# Substitutions in a nanobody against a clostridial LuxR regulator

The target was a LuxR family transcriptional regulator from Clostridium, possibly a single domain of it. The site comprised a helical surface with neighbouring loops and a strand.

Target sequence: MDGTSKKQIIKEYKQREIEMGIIRIYNTITGYCFVDISNNLYKPFEGIKFQLELGRFKSKQLQKDWNIYGQEPFKFDVVEKLKIDEDATNKQDKDDLEELLQLWISSQGENLKLYD

Starting nanobody: QVQLQESGGGLVQPGGSLRLSCAASGFTFRDYIMSWVRQAPGEGREWVSYIGRSDRVTYYADSVKGRFTIARDNVKNTLYLLMDSLKSDDTAVYYCARIRIIIRKGRAAPKVEVWGQGTQVTVSS

Predicted structure:
């Protein structure tokens, strides 16, 4: 039977577009937010929530507030997506994500409160 | 000398479209973040859109998102703003700007390094 079908399925999976962008965790009590780049927007908060539950998250200020308030007052969203360029290298993607992050921060105005 | 020269403004009916152009000269255009800023009569300046050094890095104010498209042509050293579904609230002088993002203590703010002279867009029934 035809082995082309398996190869075609694998090829289509490898060519599947992976969304990238800027993620945000917003503390509705304090107004502080954590923002970061993500090179994979599939379930982008699951690893972060795991680190926060273990007390291992890289932002010590966010970790402290998480311990105090628990998860409920935090909102999780994707605030910007990077347009896909199939020809871009991983380095180009990272550079563009960093630029997108800086543009997003600059657009939020002077009252933006950022976790470390 | 560093110059930004806008064109393409004019009078248009609501629901209409315009394309603004900004010819850049005197600097290496592809190395800079560019923006469109508008000023309606009697009002302050409003950021409309930004485009990064990479043209896939874009940002739009909520008031224009879905209707306006920013683009750059690094071969022709030209910045564009494609404006669709125009409303009377879009009436303003539109400025091309070269900007730099200033980062201090985790904050980022835009600083305009070079302004264009502006082009008038009037949306009137």
């Amino acid at each position: 039977m035809d082995g082309t079908s398996k190869k075609q399925i694998i090829k289509e999976y490898k060519q599947r577009e992976i969304e990238m962008g800027i993620i945000r965790i917003y503390n509705t009590i304090t107004g502080y937010c954590f923002v970061d780049i993500s090179n994979n927007l599939y379930k982008p908060f699951e690893g972060i929530k795991f680190q926060l539950e273990l007390g291992r998250f890289k932002s010590k200020q966010l970790q402290k507030d998480w311990n105090i308030y628990g998860q409920e007052p935090f909102k999780f969203d994707v605030v910007e997506k990077l347009k896909i360029d199939e020809d871009a290298t991983n380095k180009q993607d990272k550079d563009d994500l960093e630029e997108l992050l800086q543009l997003w921060i600059s657009s939020q105005g002077e009252n933006l409160k950022l976790y470390d | 000398q560093v110059q930004l020269q806008e064109s393409g403004g004019g009078l248009v009916q609501p629901g209409g479209s315009l394309r603004l152009s900004c010819a850049a000269s005197g600097f290496t255009f592809r190395d800079y973040i560019m923006s469109w800023v508008r000023q309606a009569p009697g009002e302050g300046r409003e950021w409309v859109s930004y485009i990064g050094r990479s043209d896939r890095v874009t940002y739009y104010a909520d008031s224009v998102k879905g209707r306006f498209t920013i683009a750059r042509d690094n071969v022709k050293n030209t910045l564009y703003l494609l404006m669709d579904s125009l409303k009377s609230d879009d009436t303003a002088v539109y400025y091309c700007a070269r900007i730099r993002i200033i980062i201090r203590k985790g904050r980022a703010a835009p600083k305009v390094e070079v302004w264009g002279q502006g082009t008038q867009v009037t949306v009137s029934s």

All structures and outcomes were model predictions, untested by experiment. Numbering is sequential along each chain, and residues belong to the nanobody unless assigned to the target. Each mutant was made from the best sequence so far, called the working design.

## 1. Arg107→Asn and Pro110→Gly

In CDR3, Arg107 hydrogen-bonded to the backbone of target Glu110 and Leu112, and Pro110 rested on target Ser106. For this pair, predicted binding was steady, so the starting design was retained. Both new residues merely grazed the target, suggesting that the old contacts contributed little.

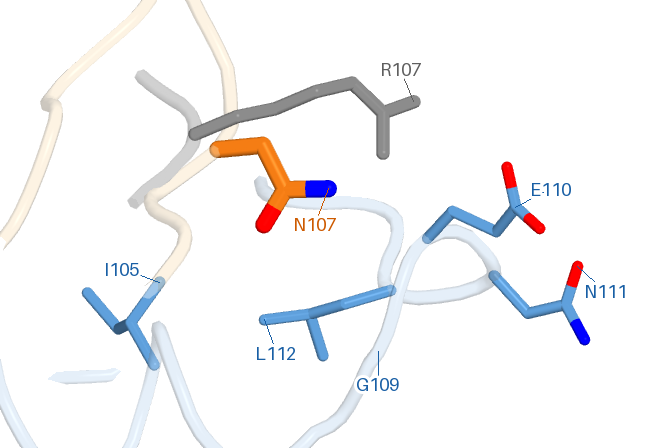
Arg107→Asn near target Glu110 and Leu112, with the old side chain gray, the new one orange and target residues blue. Here and below, any dashes link polar atoms that lie close in one sampled model; the discussion ignores those that don't recur across predictions.

## 2. Ile33→Leu and Arg56→Leu

Ile33 in CDR1 touched target Glu99 and Leu103, while Arg56 in CDR2 formed salt bridges with target Asp93 and Asp96. Judged against the working design, the mutant's modelled hold was far looser, and it was dropped. No reliable pose emerged, but leucine's inability to form salt bridges offered a plausible cause.

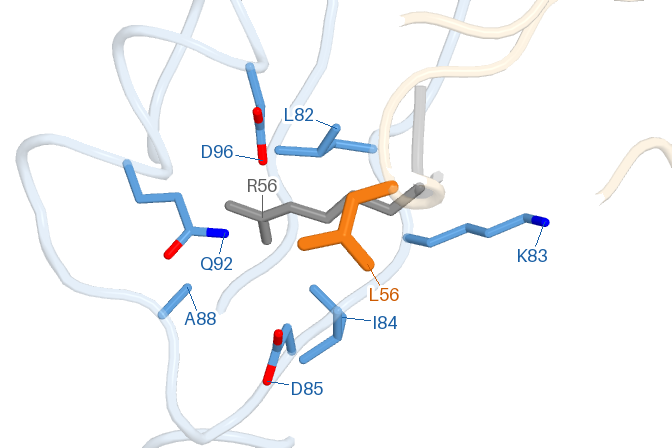
Arg56→Leu near target Lys83, Asp85 and Asp96.

## 3. Tyr59→Gln and Arg107→Val

Tyr59 in CDR2 hydrogen-bonded to target Ser107, and Arg107 to the target backbone. The computed verdict was essentially no change, and neither substitution was kept. Gln59 bonded to target Glu80 and touched target Leu103 and Trp104, perhaps offsetting the lost bonds. Val107 made no lasting contact.

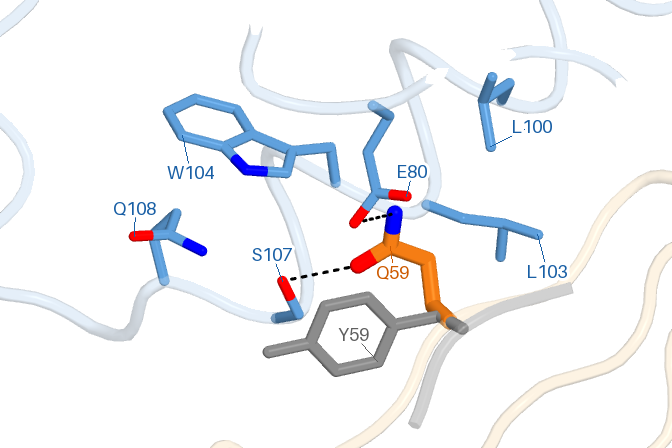
Tyr59→Gln near target Glu80, Trp104 and Ser107.

## 4. Gly52→Met and Arg107→His

Gly52 in CDR2 lay just within reach of target Glu99 and Leu103, and Arg107 bonded to a target loop. The prediction pointed to a large loss in affinity, and the pair was discarded. The complex could not be modelled confidently, though methionine may have been too bulky for glycine's place.

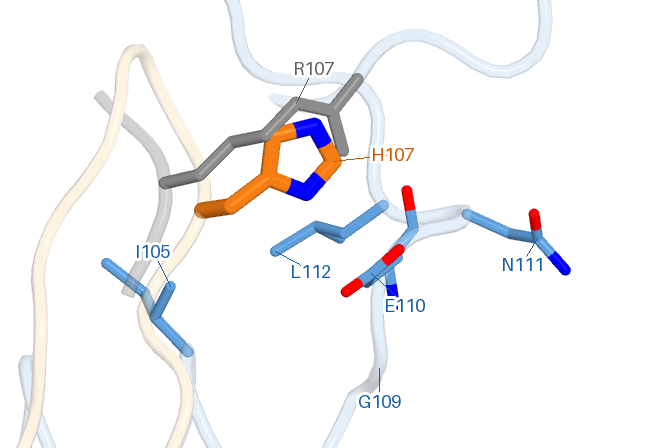
Arg107→His near target Glu110 and Leu112.

## 5. Gly52→Phe and Ser54→Gly

Gly52 skimmed the target helix, and nearby Ser54 hydrogen-bonded to target Asp96. For these substitutions, predicted binding was much lower, and both were rejected. With no dependable pose, crowding by phenylalanine and loss of the serine bond both remained possible explanations.

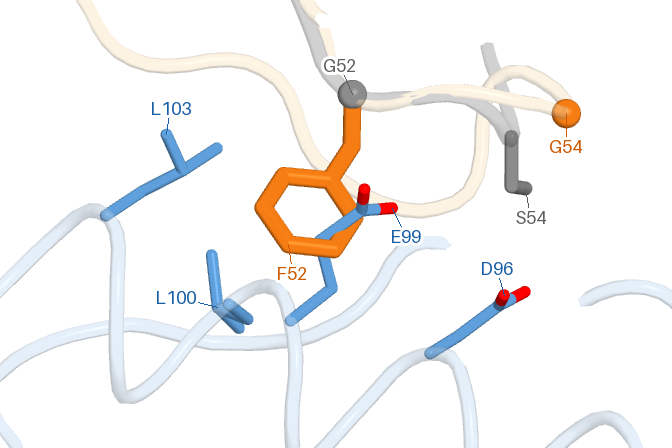
Gly52→Phe and Ser54→Gly, laid onto the earlier design's pose, near target Asp96, Glu99 and Leu103.

## 6. Ile103→Ala

Ile103 in CDR3 only brushed target Gln102. Compared with the working design, the mutant's computed hold was neither firmer nor looser, so isoleucine stayed. Alanine made no persistent contact, and there had apparently been little to lose.

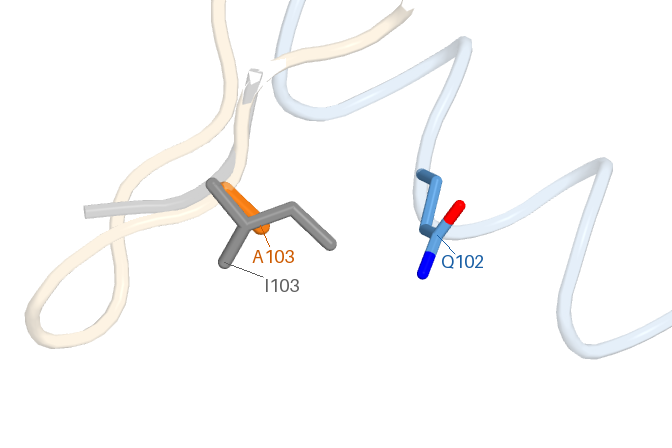
Ile103→Ala beside target Gln102.

## 7. Ile103→Gln and Pro110→Ala

Ile103 lay near target Gln102, and Pro110 against target Ser106. The predicted result was a gain in binding, and this mutant became the working design. Gln103 packed against target Gln102 and hydrogen-bonded to it, while Ala110 scarcely reached target Ser106. The pairing of amides may have helped, although neither substitution was tested alone.

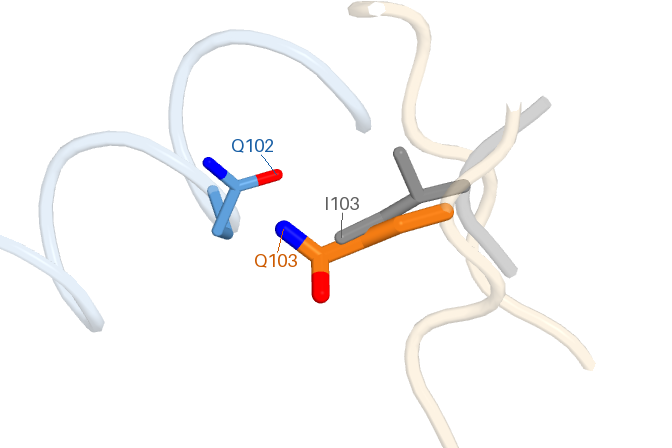
Ile103→Gln beside target Gln102.

## 8. Ser54→Trp and Ile101→His

Ser54 bonded to target Asp96, and Ile101 in CDR3 leaned on target Leu103. The model indicated a large loss in affinity, and the mutant was set aside. It had no trustworthy pose. Either bulk at position 54 or polarity beside the target leucine could have been responsible.

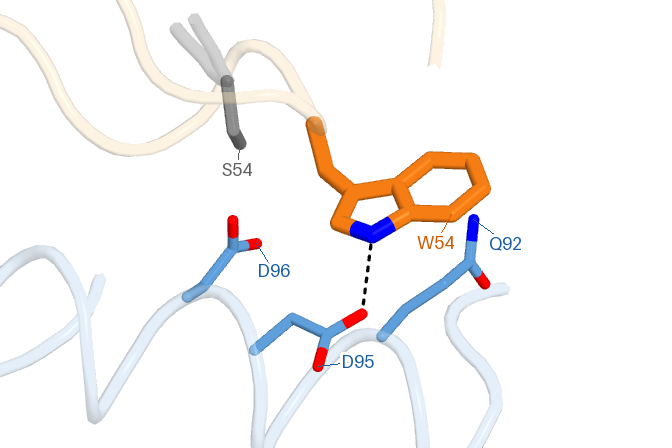
Ser54→Trp near target Gln92, Asp95 and Asp96.

## 9. Arg107→Gln and Ala108→Pro

Arg107 bonded to the backbone of target Glu110, and Ala108 touched target Ile105 and Ser106. For this pair, predicted binding was higher, and both were carried forward. Gln107 met target Leu114, and Pro108 lay against target Gln102 and Ile105, although Gln103 lost its contacts with target Gln102. New packing or a loop stiffened by proline may have explained the gain.

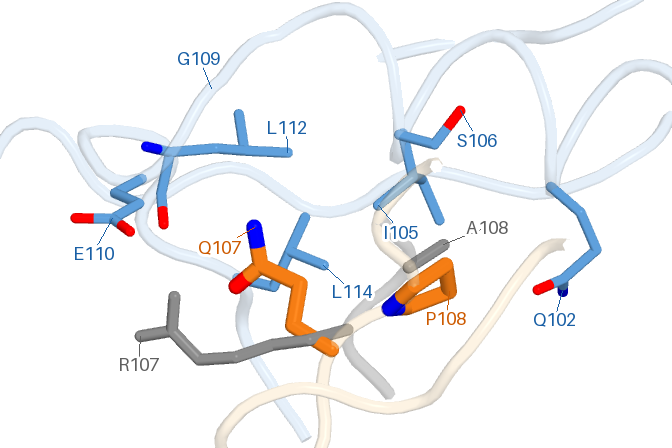
Arg107→Gln and Ala108→Pro near target Gln102, Ile105 and Leu114.

## 10. Gly52→Thr and Tyr59→Gln

Gly52 sat close to the helix, while Tyr59 contacted target Glu80, Trp104 and Ser107. Against the working design, the modelled hold was far looser, and neither change was kept. Thr52 pressed on target Glu99, Gln59 bonded to the backbone of target Trp104, and Arg53 lost its backbone hydrogen bond to target Glu99. Since mutant 3 had tolerated Gln59, displacement of CDR2 by threonine seemed the likelier cause.

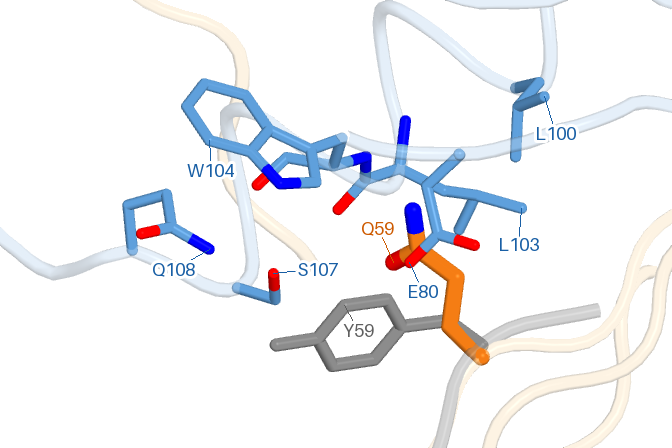
Tyr59→Gln near target Glu80, Trp104 and Ser107.

## 11. Thr58→Lys and Gln107→Arg

Thr58 in CDR2 grazed target Glu80 and Leu100, and Gln107 touched target Leu114. The computed verdict was no appreciable change, so the working design stood. Lys58 remained peripheral, and Arg107 bonded to the backbone of target Leu112, apparently trading one loop contact for another.

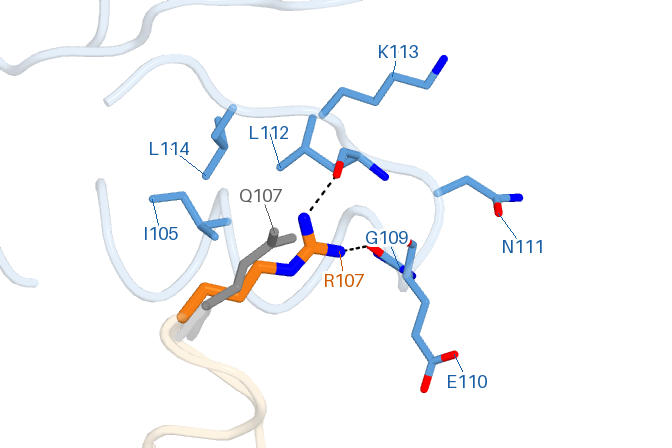
Gln107→Arg near target Leu112 and Leu114.

## 12. Tyr59→Leu

Tyr59 lay against target Glu80 and Trp104 and hydrogen-bonded to target Ser107. The prediction pointed to a gain in affinity, and Leu59 entered the working design. Leucine gave up the bond but added contacts with target Leu100 and Leu103, while framework Trp47 met target Ser107. A branched, nonpolar side chain probably fitted this largely hydrophobic patch better.

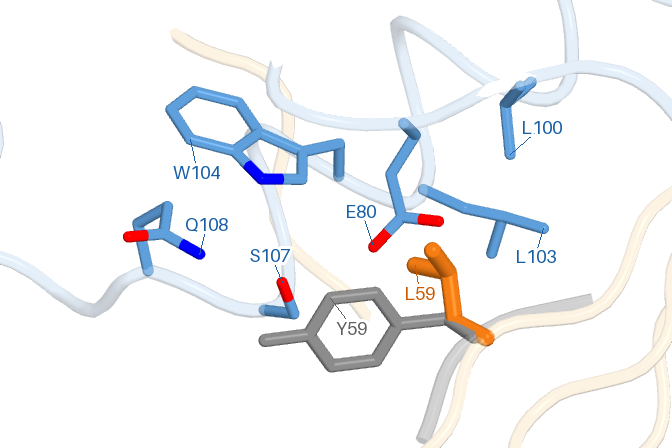
Tyr59→Leu near target Leu100, Leu103 and Trp104.

## 13. Arg56→Trp

Arg56 paired with target Asp93 and Asp96 and bonded to the backbone of target Lys83. For this substitution, predicted binding was lower, so arginine stayed. Tryptophan lay along target Lys83, Ile84 and Asp85, hydrogen-bonding to the last, but these contacts apparently could not replace the salt bridges.

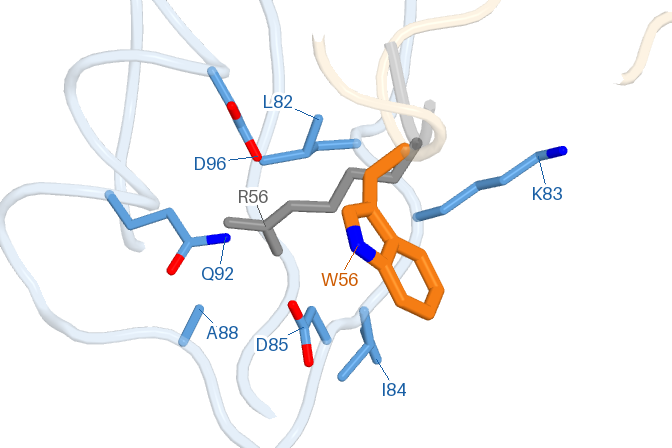
Arg56→Trp near target Lys83, Ile84, Asp85 and Asp96.

## 14. Leu59→Tyr and Ala109→Val

Leu59 occupied the hydrophobic patch, and Ala109 in CDR3 made a backbone hydrogen bond to target Ser106. The computed result was a loss in binding, and the pair was rejected. Tyr59 missed target Glu80 and Leu100, and Val109 lost the backbone bond. Mutant 12 implicated the return to tyrosine, though valine may also have contributed.

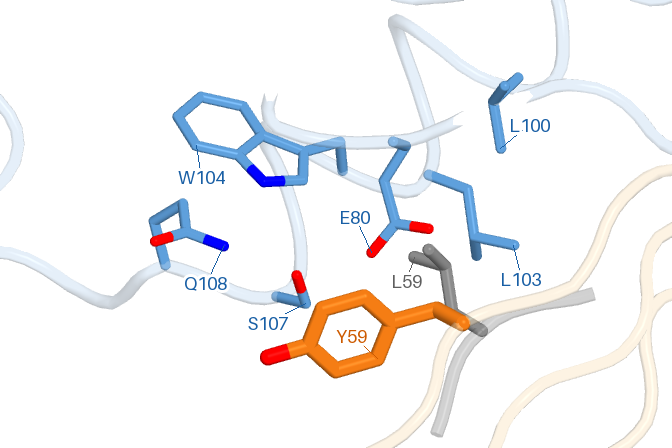
Leu59→Tyr near target Leu100, Leu103 and Trp104.

## 15. Ile33→Leu

Ile33 touched target Glu99 and Leu103. Relative to the working design, the modelled hold was about as firm, and isoleucine was retained. Leu33 kept only the contact with target Glu99. This tolerance suggested that Arg56→Leu had been the main liability in mutant 2.

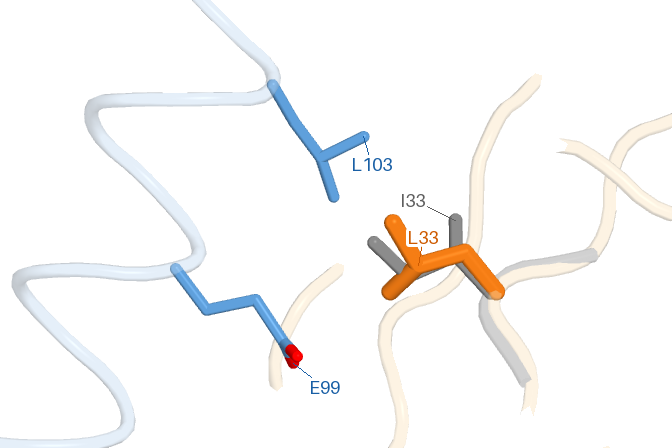
Ile33→Leu beside target Glu99 and Leu103.

## 16. Pro108→Leu

Pro108 rested on target Gln102 and Ile105. The model suggested no real difference in affinity, and proline stayed. Leucine kept both contacts and added target Ser106, while Ile33 lost its packing. Proline's rigidity therefore appeared dispensable.

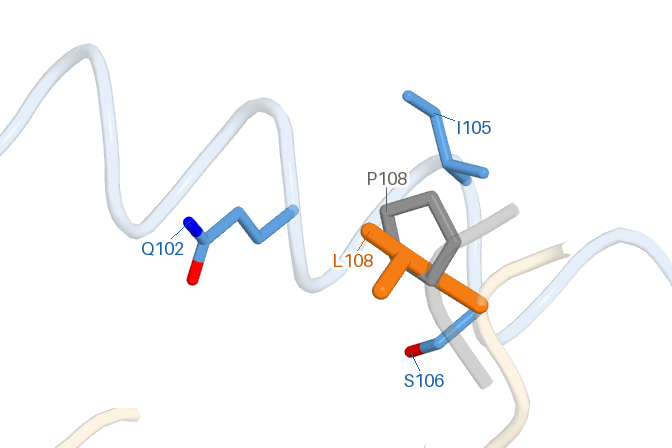
Pro108→Leu near target Gln102, Ile105 and Ser106.

## 17. Gln107→Tyr and Pro108→Ala

Gln107 touched target Leu114, and Pro108 sat on the helix. For this pair, predicted binding was steady, and neither was adopted. Tyr107 only brushed target Ile105, while Ala108 contacted target Ile105 and Ser106. Renewed packing by the nanobody's Ile101 and Gln103 may have compensated.

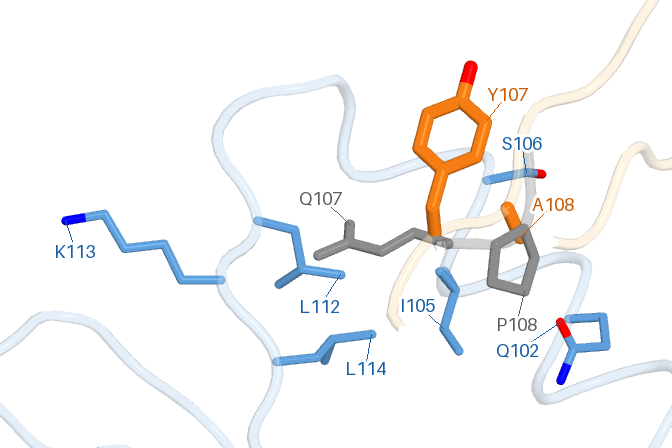
Gln107→Tyr and Pro108→Ala near target Ile105, Ser106 and Leu114.

## 18. Arg56→Tyr and Pro108→Arg

Arg56 bridged target Asp93 and Asp96, and Pro108 touched target Gln102 and Ile105. Judged against the working design, the computed hold was looser, and the mutant was dropped. Arg108 gained a hydrogen bond to target Gln102, while Tyr56 lay along target Lys83 to Asp85. As in mutant 13, the missing salt bridges were the likely cause.

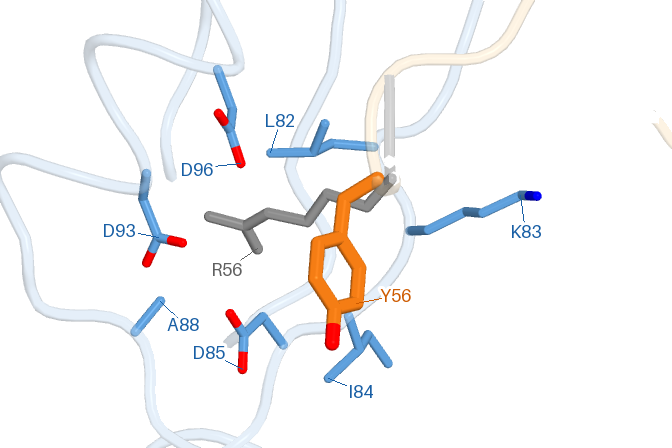
Arg56→Tyr near target Asp85, Asp93 and Asp96.

## What the predictions favored

Mutant 12 was the best design, with predicted binding far better than that of the starting nanobody. It carried Tyr59→Leu, Ile103→Gln, Arg107→Gln, Ala108→Pro and Pro110→Ala.

Final nanobody: QVQLQESGGGLVQPGGSLRLSCAASGFTFRDYIMSWVRQAPGEGREWVSYIGRSDRVTLYADSVKGRFTIARDNVKNTLYLLMDSLKSDDTAVYYCARIRIIQRKGQPAAKVEVWGQGTQVTVSS

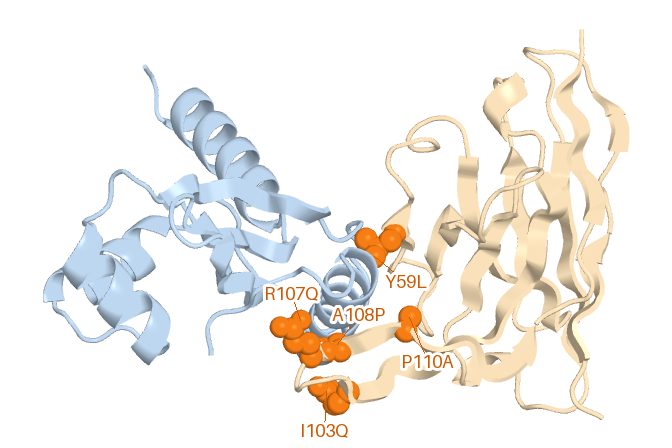
The final complex, with the target pale blue, the nanobody pale orange and side chains that differ from the start as orange spheres.

CDR2 carried much of the modelled interface. The predictions favored arginine at position 56, facing target Asp93 and Asp96, and leucine at 59, against target Leu100, Leu103 and Trp104. Arg53 paired with target Glu99, Ser54 bonded to target Asp96, and Ile33, Tyr50 and Val57 packed along the helix. From the framework, Trp47 met target Ser107 and Lys65 formed a salt bridge with target Glu80.

CDR3 was more permissive, particularly at positions 107 and 108. Gln103 with Ala110, and Gln107 with Pro108, were favored as pairs, with no member shown to be essential.

The predictions argued against removing the positive charge at 56 or restoring tyrosine at 59. They also disfavored every mutant that replaced Gly52, Ser54, Ile101 or Ala109, although these changes always came with another. Overall, they favored small residues where CDR2 approached the helix, a cation at the acidic patch and aliphatic packing on the hydrophobic one.